# Fitting an antibody to a bacterial DUF3387 protein

An aspartate on one helix of the target, a bacterial DUF3387 domain-containing protein, sits cradled in hydrogen bonds from a loop of the starting antibody Fv. Nearby, a leucine and a tyrosine offer surfaces to pack against.

Target sequence: MAKEMLDLADKENEMGLTNEEMAFYDALTKPQVVKDLYTNDQLIGITKELTEQLRKSRTIDWEKTESARAGMRRMIKRVLKKYDYPPEGDEEAMTTVIQQCEMWTDNI

Starting design: VH: EVQLVESGGGLVQPGGSLRLSCAASGFTFSVHSMVWVRQAPGKGLEWVAFIESYLLNTYYADTMKGRFTISRDNSKNTLYLQMNSLRAEDTAVYYCTRLSPGRFHLDVWGQGTLVTVSS VL: DIQMTQSPSSLSASVGDRVTITCSASSSVKLIYWYQQKPGKSPKPWIYRTSKLYSGVPSRFSGSGSGTDFTLTISSLQPEDFATYYCQHGGQNPGTFGQGTKVEIK

Predicted complex (target, then binder):
Amino acid sequence: MAKEMLDLADKENEMGLTNEEMAFYDALTKPQVVKDLYTNDQLIGITKELTEQLRKSRTIDWEKTESARAGMRRMIKRVLKKYDYPPEGDEEAMTTVIQQCEMWTDNI
Amino acid sequence: EVQLVESGGGLVQPGGSLRLSCAASGFTFSVHSMVWVRQAPGKGLEWVAFIESYLLNTYYADTMKGRFTISRDNSKNTLYLQMNSLRAEDTAVYYCTRLSPGRFHLDVWGQGTLVTVSS
Amino acid sequence: DIQMTQSPSSLSASVGDRVTITCSASSSVKLIYWYQQKPGKSPKPWIYRTSKLYSGVPSRFSGSGSGTDFTLTISSLQPEDFATYYCQHGGQNPGTFGQGTKVEIK
């Protein structure tokens, strides 16, 4: 039962994203304009890079301190800047993505 | 500085082949989708081929489908266009262009390379 | 595919004139982009997301429109505005370009 549920959690959808990764994708695309400004390929690329970096943080001395949270936010911003995210005029989109990443780390 | 530099253009007979190259510098090539755009003498702009940054899917304008192949080598920061079965109407300046993430326009253009197809 | 039709194909106007170029899509599009090209040079991005000026573009340029009808306007034409202007729609793939509008100064 628990192993079967974990195996389902790793299953990728038709975009190549796991359920875990879809949560980040949904956060990125929450502003309606994002799908007009980015190709789906770019959005998948951002999602995969974010989740890869967050998983690396989890395996190296992870802890839920303010110092660790600040480091995570800097990493998230650095990844998003590579893709020119958020779109000009949508600064709240950055906050949404950061909140989703923090929710993910808080629940592990 | 951000640059795209095309090479490989020249004079070729109908039915011949050419391979165009585009060297990219000053930006993270692997996160940008790339586009070849051409312009025949005295004519407008026409996109030719498009390659995605992550999934690497390729797309072609209907008139080039089957004759041209777009590819990229991210380890060399280079974009390619293999052109086969060339025709006189393929005579154009070929531009290497970068798709802007977050603005969805072609934000960086090379200076172009001329392909002339004539007997 | 969505066809983009620009009007006029060419125009001639005096320095200081207000110039308007239109771009019509064969079906509704959300956003369009404008490029400026001078003879012998590569196109330059000019206006993005229908109405936003690319860095370095003079404020006398503006873009507007929605649905199928879009415009580029030069409020007071200057000698350096001699160029051909192209519109393009975009989405998940590069869209087609308009045929271009050549602007000449008398």
């Amino acid at each position: 039962m628990a192993k079967e549920m974990l195996d389902l959690a790793d299953k990728e959808n038709e975009m190549g994203l796991t359920n875990e990764e879809m949560a980040f994708y949904d956060a990125l695309t929450k502003p309606q304009v994002v799908k007009d400004l980015y190709t789906n390929d770019q959005l998948i690329g951002i999602t995969k890079e974010l989740t890869e970096q967050l998983r690396k943080s989890r395996t190296i001395d992870w802890e839920k301190t303010e110092s660790a949270r600040a480091g995570m936010r800097r990493m998230i911003k650095r990844v998003l800047k590579k893709y020119d995210y958020p779109p000009e005029g949508d600064e709240e989109a950055m906050t949404t993505v950061i909140q989703q990443c923090e929710m993910w780390t808080d629940n592990i | 500085e951000v640059q795209l530099v095309e090479s490989g253009g020249g004079l070729v007979q109908p039915g011949g082949s050419l391979r165009l190259s585009c060297a990219a510098s000053g930006f993270t090539f692997s996160v940008h989708s790339m586009v070849w755009v051409r312009q025949a003498p005295g004519k407008g702009l026409e996109w030719v081929a498009f390659i995605e940054s992550y999934l690497l899917n390729t797309y072609y304008a209907d008139t080039m489908k089957g004759r041209f192949t777009i590819s990229r080598d991210n380890s060399k920061n280079t974009l390619y266009l293999q052109m086969n079965s060339l025709r006189a109407e393929d005579t154009a300046v070929y531009y290497c262009t970068r798709l802007s993430p977050g603005r969805f326009h072609l934000d960086v253009w090379g200076q172009g390379t001329l392909v002339t197809v004539s007997s | 595919d969505i066809q983009m039709t620009q009007s006029p194909s060419s125009l001639s106007a005096s320095v200081g004139d207000r110039v308007t170029i239109t771009c019509s899509a064969s079906s509704s599009v959300k956003l369009i982009y404008w490029y400026q090209q001078k003879p012998g040079k590569s196109p330059k991005p000019w206006i993005y997301r229908t109405s936003k000026l690319y860095s370095g573009v003079p404020s006398r340029f503006s873009g507007s429109g929605s649905g199928t009808d879009f415009t580029l306007t030069i409020s007071s034409l200057q000698p350096e505005d001699f160029a051909t202007y192209y519109c393009q729609h975009g989405g998940q793939n590069p869209g087609t370009f308009g045929q271009g509008t050549k602007v000449e100064i008398k």

All structures here, and all verdicts on binding, are computed rather than measured. HC and LC mark the antibody's heavy and light chains, each numbered sequentially. Every mutant is compared with the parent, the best design so far.

At the start, CDR-H2 holds that aspartate, target D41, while CDR-H3 reaches target L37, T39, Y83 and D84. The light chain adds a salt bridge from LC K30 to target D36 and hydrogen bonds from LC Y48 and R49 to target E88.

## The CDR-H3 backbone and CDR-H1

HC G102 forms a backbone-to-backbone hydrogen bond with target L37. What happens when HC G102→F puts an aromatic ring there?

Result: Predicted affinity is far lower, and the mutant cannot be placed reliably on the target. The loop may need glycine's small size or its freedom to bend.

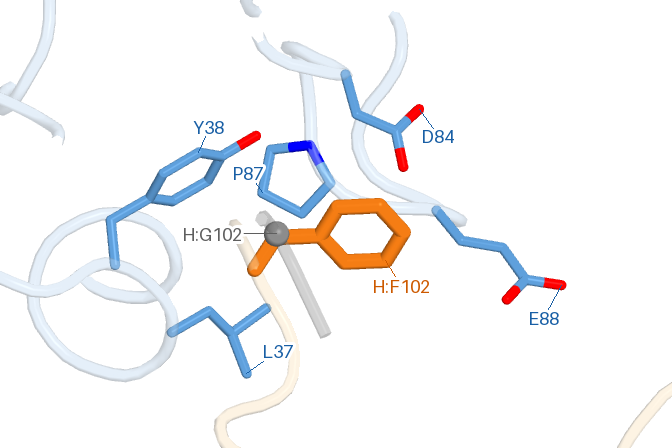
HC G102→F, with the old residue in gray, the new in orange, and target L37, Y38, D84, P87 and E88 in blue. In every panel, a dashed line is a polar contact in that particular model; the text follows the consensus of the predictions, so the two can differ.

How does an aliphatic replacement, HC G102→L, fare at the same link to target L37?

Result: It ranks far lower. Leucine lies against target Y38, D84 and P87, and HC P101 gains a backbone hydrogen bond to target Q42, but the bond to target L37 disappears. The added contacts apparently cannot make up for losing glycine.

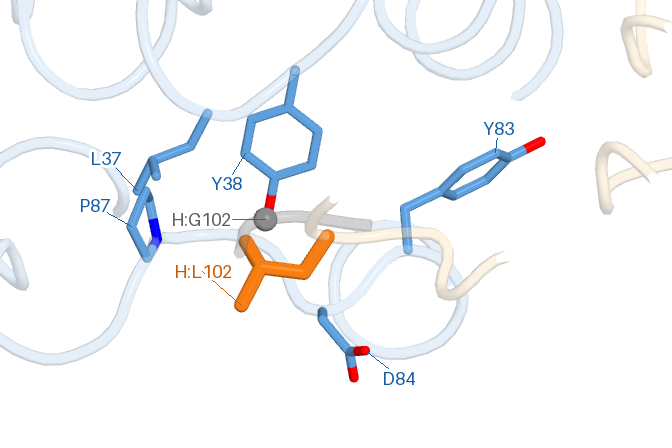
HC G102→L among target L37, Y38, Y83, D84 and P87.

In CDR-H1, HC S33 only grazes target D41. What follows from HC S33→Y, which carries a hydroxyl much farther out?

Result: This mutant is a much poorer predicted binder, with no dependable pose. Crowding near target D41 is a possible cause.

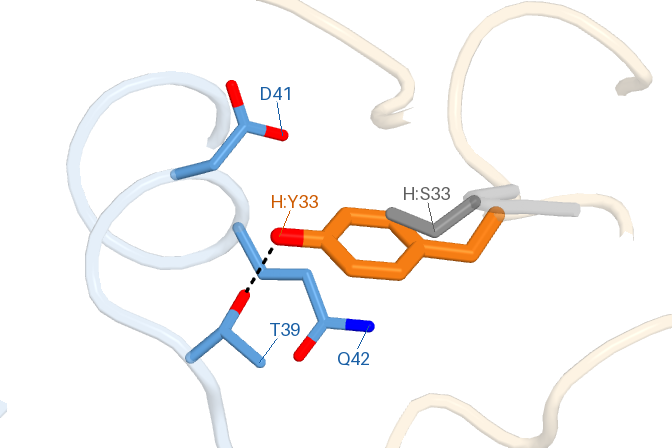
HC S33→Y near target T39, D41 and Q42.

## Against the target helices

HC P101 in CDR-H3 rests on target Y83. What does HC P101→L do?

Result: Predicted affinity is higher, and this mutant becomes the parent. Leucine packs against target K82 as well as Y83. HC L101 and S100 both gain backbone hydrogen bonds to target Q42, while HC R103 picks up target L37 and Y38. Leucine's longer reach probably helps, as may releasing the backbone from proline's ring.

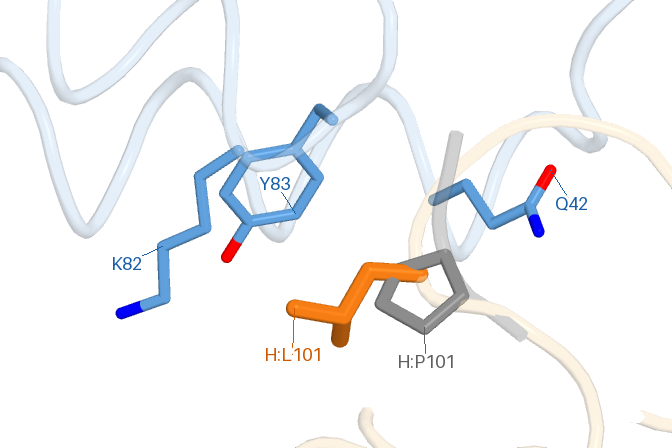
HC P101→L beside target Q42, K82 and Y83, with the old binder overlaid on the new pose.

HC Y54 in CDR-H2 makes a backbone hydrogen bond to target D41 and lies across target D41, I44 and G45. How does this surface respond to HC Y54→K?

Result: The replacement is predicted to be severely damaging, and no trustworthy pose emerges. A flexible, charged side chain is probably a poor substitute for a flat ring over isoleucine and glycine.

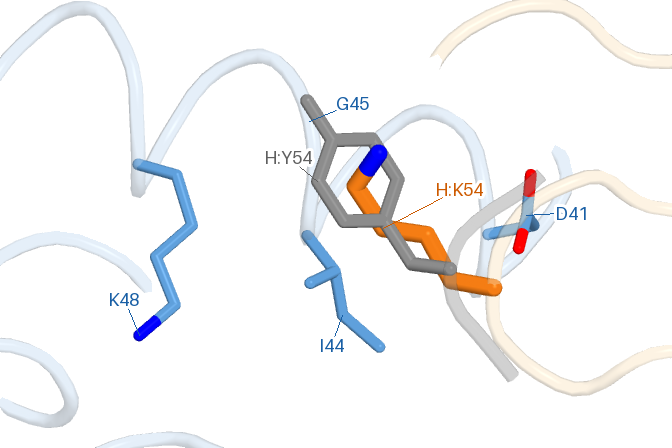
HC Y54→K facing target D41, I44, G45 and K48.

HC L101 touches target K82 and Y83 and has a backbone hydrogen bond to target Q42. Does swapping it for its isomer, HC L101→I, matter?

Result: The mutant is expected to be a weaker binder. Isoleucine contacts target Y38 and Y83, but the Q42 bond is gone, and HC R103 loses its packing on target L37 and its hydrogen bond to target Y38. Branching next to the backbone may seat the loop less well.

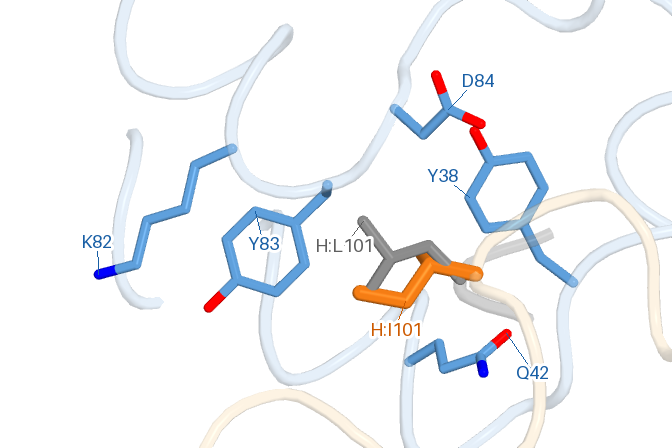
HC L101→I with target Y38, Q42, K82, Y83 and D84, the old binder superimposed on the new pose.

What if HC L101→Q instead presents a polar amide to target Q42, K82 and Y83?

Result: It ranks about level with the parent, so leucine stays. Glutamine hydrogen-bonds to target Q42 and packs against target Y83 and D84. Unlike proline and isoleucine, both leucine and glutamine extend outward before branching, which suggests that shape matters more here than hydrophobicity.

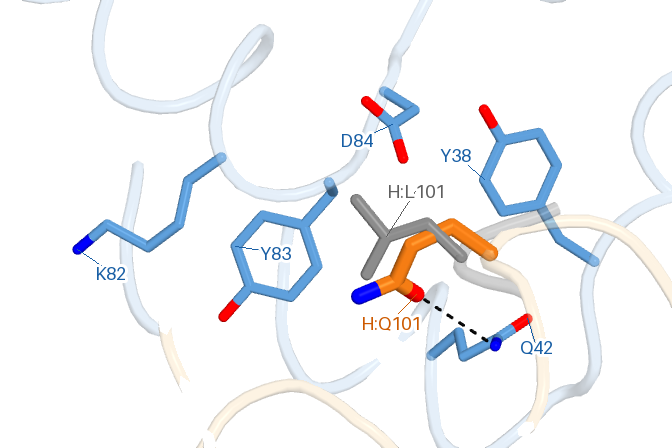
HC L101→Q with target Y38, Q42, K82, Y83 and D84, the old binder overlaid on the new pose.

## The patch around target L37 and Y38

HC F104 in CDR-H3 covers target L37, Y38 and T39. What is the effect of adding a hydroxyl through HC F104→Y?

Result: The replacement is predicted to be tolerated, without a gain, and is not kept. The binder shifts, leaving tyrosine on target L37 and T39. The hydroxyl finds no evident partner on the target.

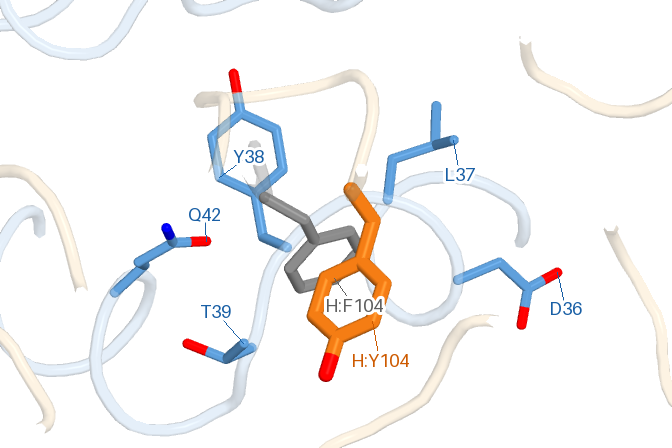
HC F104→Y beside target D36, L37, Y38, T39 and Q42.

In this parent, HC G102 only brushes target Y38, Q42 and Y83. How does a carboxylate fare there, in HC G102→D?

Result: Predicted affinity is much lower. Aspartate contacts target L37 in a shifted pose, and HC R103 loses hydrogen bonds to target Y38 and Q42. Losing glycine again seems costly, and a negative charge beside a leucine may add to the cost.

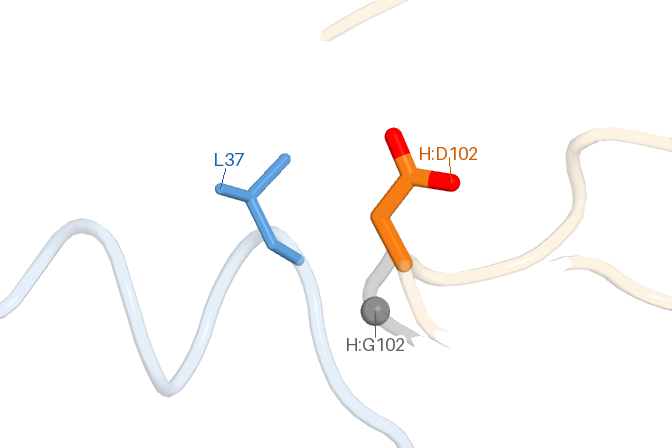
HC G102→D next to target L37, with the old binder superimposed on the new pose.

What comes of enlarging the ring over target L37, Y38 and T39 with HC F104→W?

Result: The ranking is essentially unchanged, and the parent stays. Although the pose moves, tryptophan touches the same residues, so extra aromatic surface appears to add little.

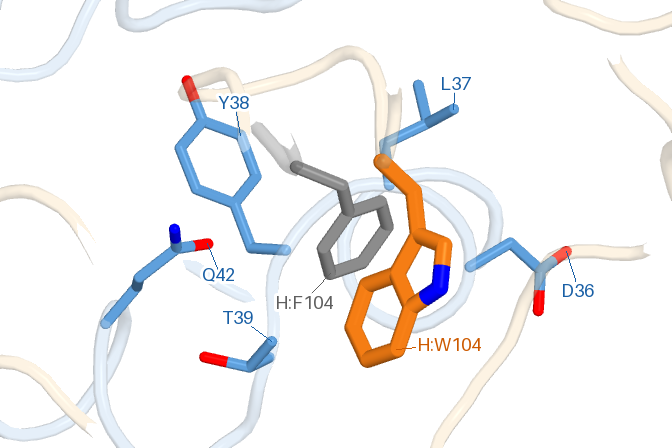
HC F104→W alongside target D36, L37, Y38, T39 and Q42.

And if HC F104→I trades the ring on target L37, Y38 and T39 for a branched aliphatic side chain?

Result: This mutant is a better predicted binder and becomes the parent, carrying HC L101 with it. Isoleucine keeps target L37 and Y38 but gives up T39. As the pose shifts, HC L101 exchanges its target K82 contact and Q42 hydrogen bond for packing on target Q42 and D84, and HC V31 meets target Y83. A compact side chain may fit this patch better, though similar rearrangements accompany tyrosine, so the contacts do not fully explain the gain.

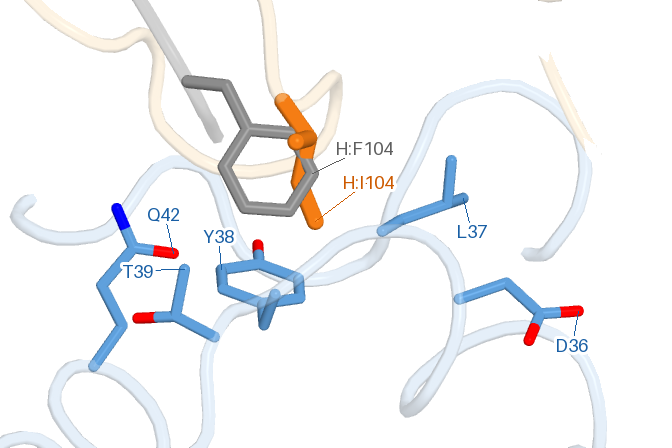
HC F104→I facing target D36, L37, Y38, T39 and Q42.

## The heavy-chain loops from target Y83 to D41

HC V31 in CDR-H1 now leans on target Y83. What does the larger side chain of HC V31→F bring?

Result: The mutant ranks far lower. Phenylalanine settles on target K82 instead, and HC G102 loses the backbone hydrogen bond to target L37 that it has in this parent. The added bulk may disturb the seating of neighboring CDR-H3.

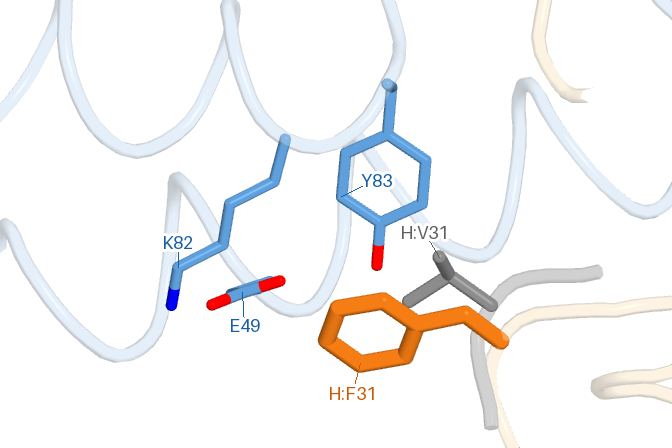
HC V31→F near target E49, K82 and Y83.

HC E52 in CDR-H2 packs against target D41, placing negative charges close together. What happens when HC E52→Q neutralizes the antibody's side?

Result: Predicted affinity is about the same, and glutamate stays. Glutamine still contacts target D41, suggesting that the like charges carry little net penalty.

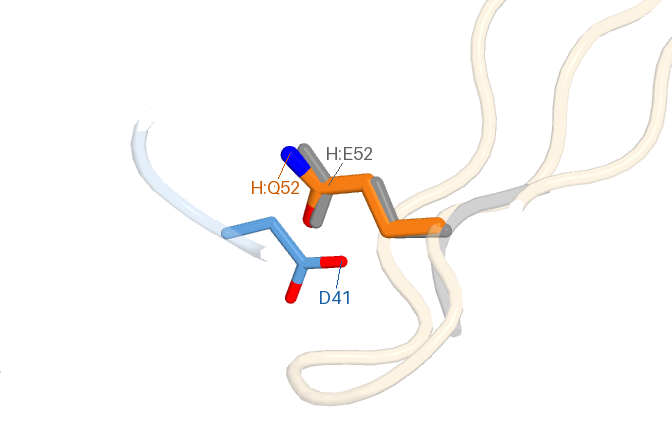
HC E52→Q beside target D41.

HC S33 still makes only glancing contact with target D41. How does HC S33→W compare?

Result: It is expected to be a weaker binder. Tryptophan both packs against and hydrogen-bonds to target T39 and D41, so its contacts do not explain the loss. Taken with the tyrosine mutant, it suggests that large rings are awkward to fit here.

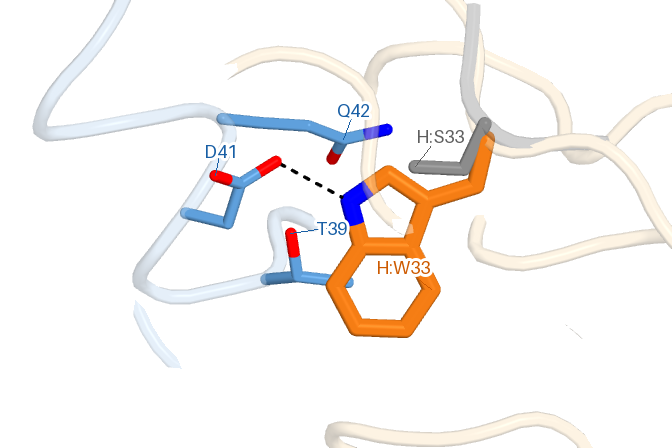
HC S33→W with target T39, D41 and Q42.

With HC G102 bonded to the backbone of target L37, what does the neutral, polar replacement HC G102→Q do?

Result: It is predicted to be damaging. Glutamine contacts target Y38, D84 and P87 and hydrogen-bonds to target D84 and the backbone of E88, yet the L37 bond is lost. Every side chain tried here ranks below glycine, which points to a need for its size or backbone geometry.

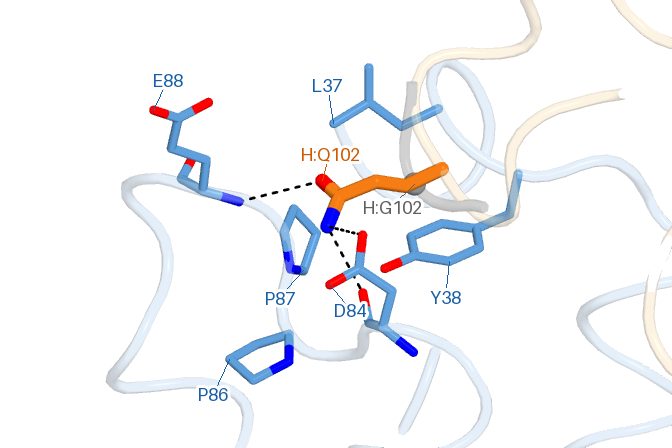
HC G102→Q among target L37, Y38, D84, P86, P87 and E88.

HC L56 in CDR-H2 scarcely reaches target D41. What follows from trimming it with HC L56→A?

Result: The mutant is a comparable predicted binder and is not carried forward. Alanine is just as peripheral, so this side chain probably contributes little to the interface.

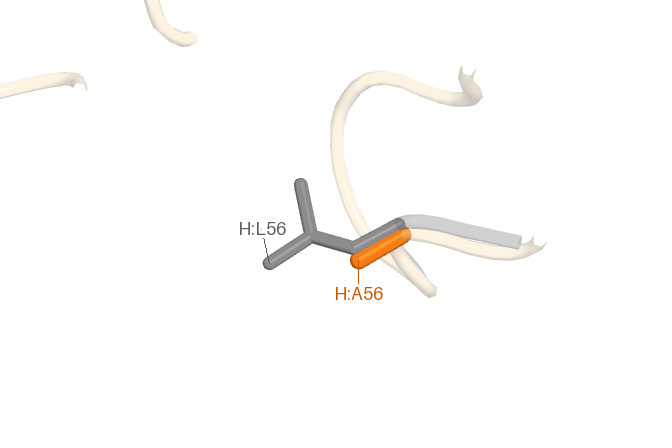
HC L56→A, with no target residue near enough to be drawn.

HC E52 remains against the like charge of target D41. How does a shorter amide fare, in HC E52→N?

Result: It ranks far lower, and its placement on the target is uncertain. Since glutamine is tolerated, the likely cause is the shorter side chain rather than the missing charge.

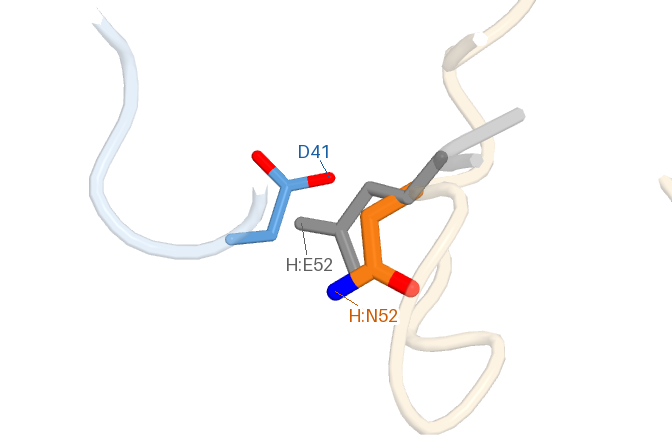
HC E52→N next to target D41.

## The whole interface

The best design overall carries HC P101→L and HC F104→I, and its predicted affinity is far higher than that of the starting design. Its interface is modelled with confidence.

Final design: VH: EVQLVESGGGLVQPGGSLRLSCAASGFTFSVHSMVWVRQAPGKGLEWVAFIESYLLNTYYADTMKGRFTISRDNSKNTLYLQMNSLRAEDTAVYYCTRLSLGRIHLDVWGQGTLVTVSS VL: DIQMTQSPSSLSASVGDRVTITCSASSSVKLIYWYQQKPGKSPKPWIYRTSKLYSGVPSRFSGSGSGTDFTLTISSLQPEDFATYYCQHGGQNPGTFGQGTKVEIK

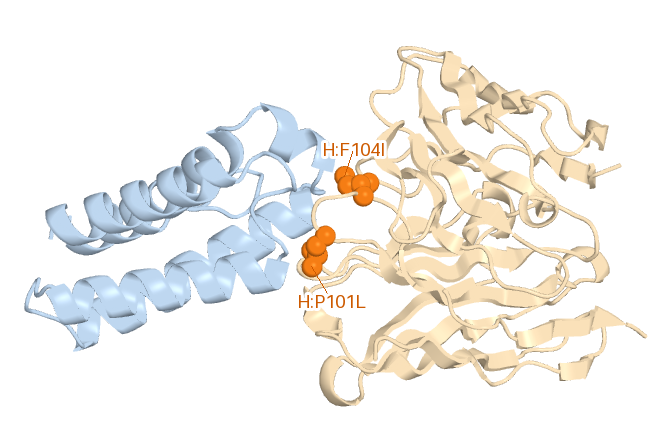
The final complex, with the target in pale blue, the binder in pale orange and the replaced side chains as orange spheres.

In CDR-H3, the predictions favor a glycine with moderately sized side chains nearby. HC G102 and R103 bond to the backbone of target L37, and HC R103 forms a salt bridge with target E88. HC position 101 suits leucine, or about equally glutamine, against target Q42 and Y83. At HC position 104, isoleucine on target L37 and Y38 ranks above the aromatic residues tried.

Around target D41, they favor keeping the backbone hydrogen bonds of HC S53, Y54 and L55, the ring of HC Y54 over target I44, G45 and K48, and a side chain of glutamate's length at HC position 52. HC L56 can shrink to alanine. LC K30, Y48, R49 and Q92 add contacts with target D36, L37, T39, N40 and E88, though no mutant tests them.

The predictions argue against replacing HC G102, putting large rings at HC positions 31 or 33, shortening HC E52, or placing lysine at HC position 54 or isoleucine at HC position 101. On this target, extra contacts alone do not ensure higher predicted affinity, especially when they come at the cost of a backbone hydrogen bond.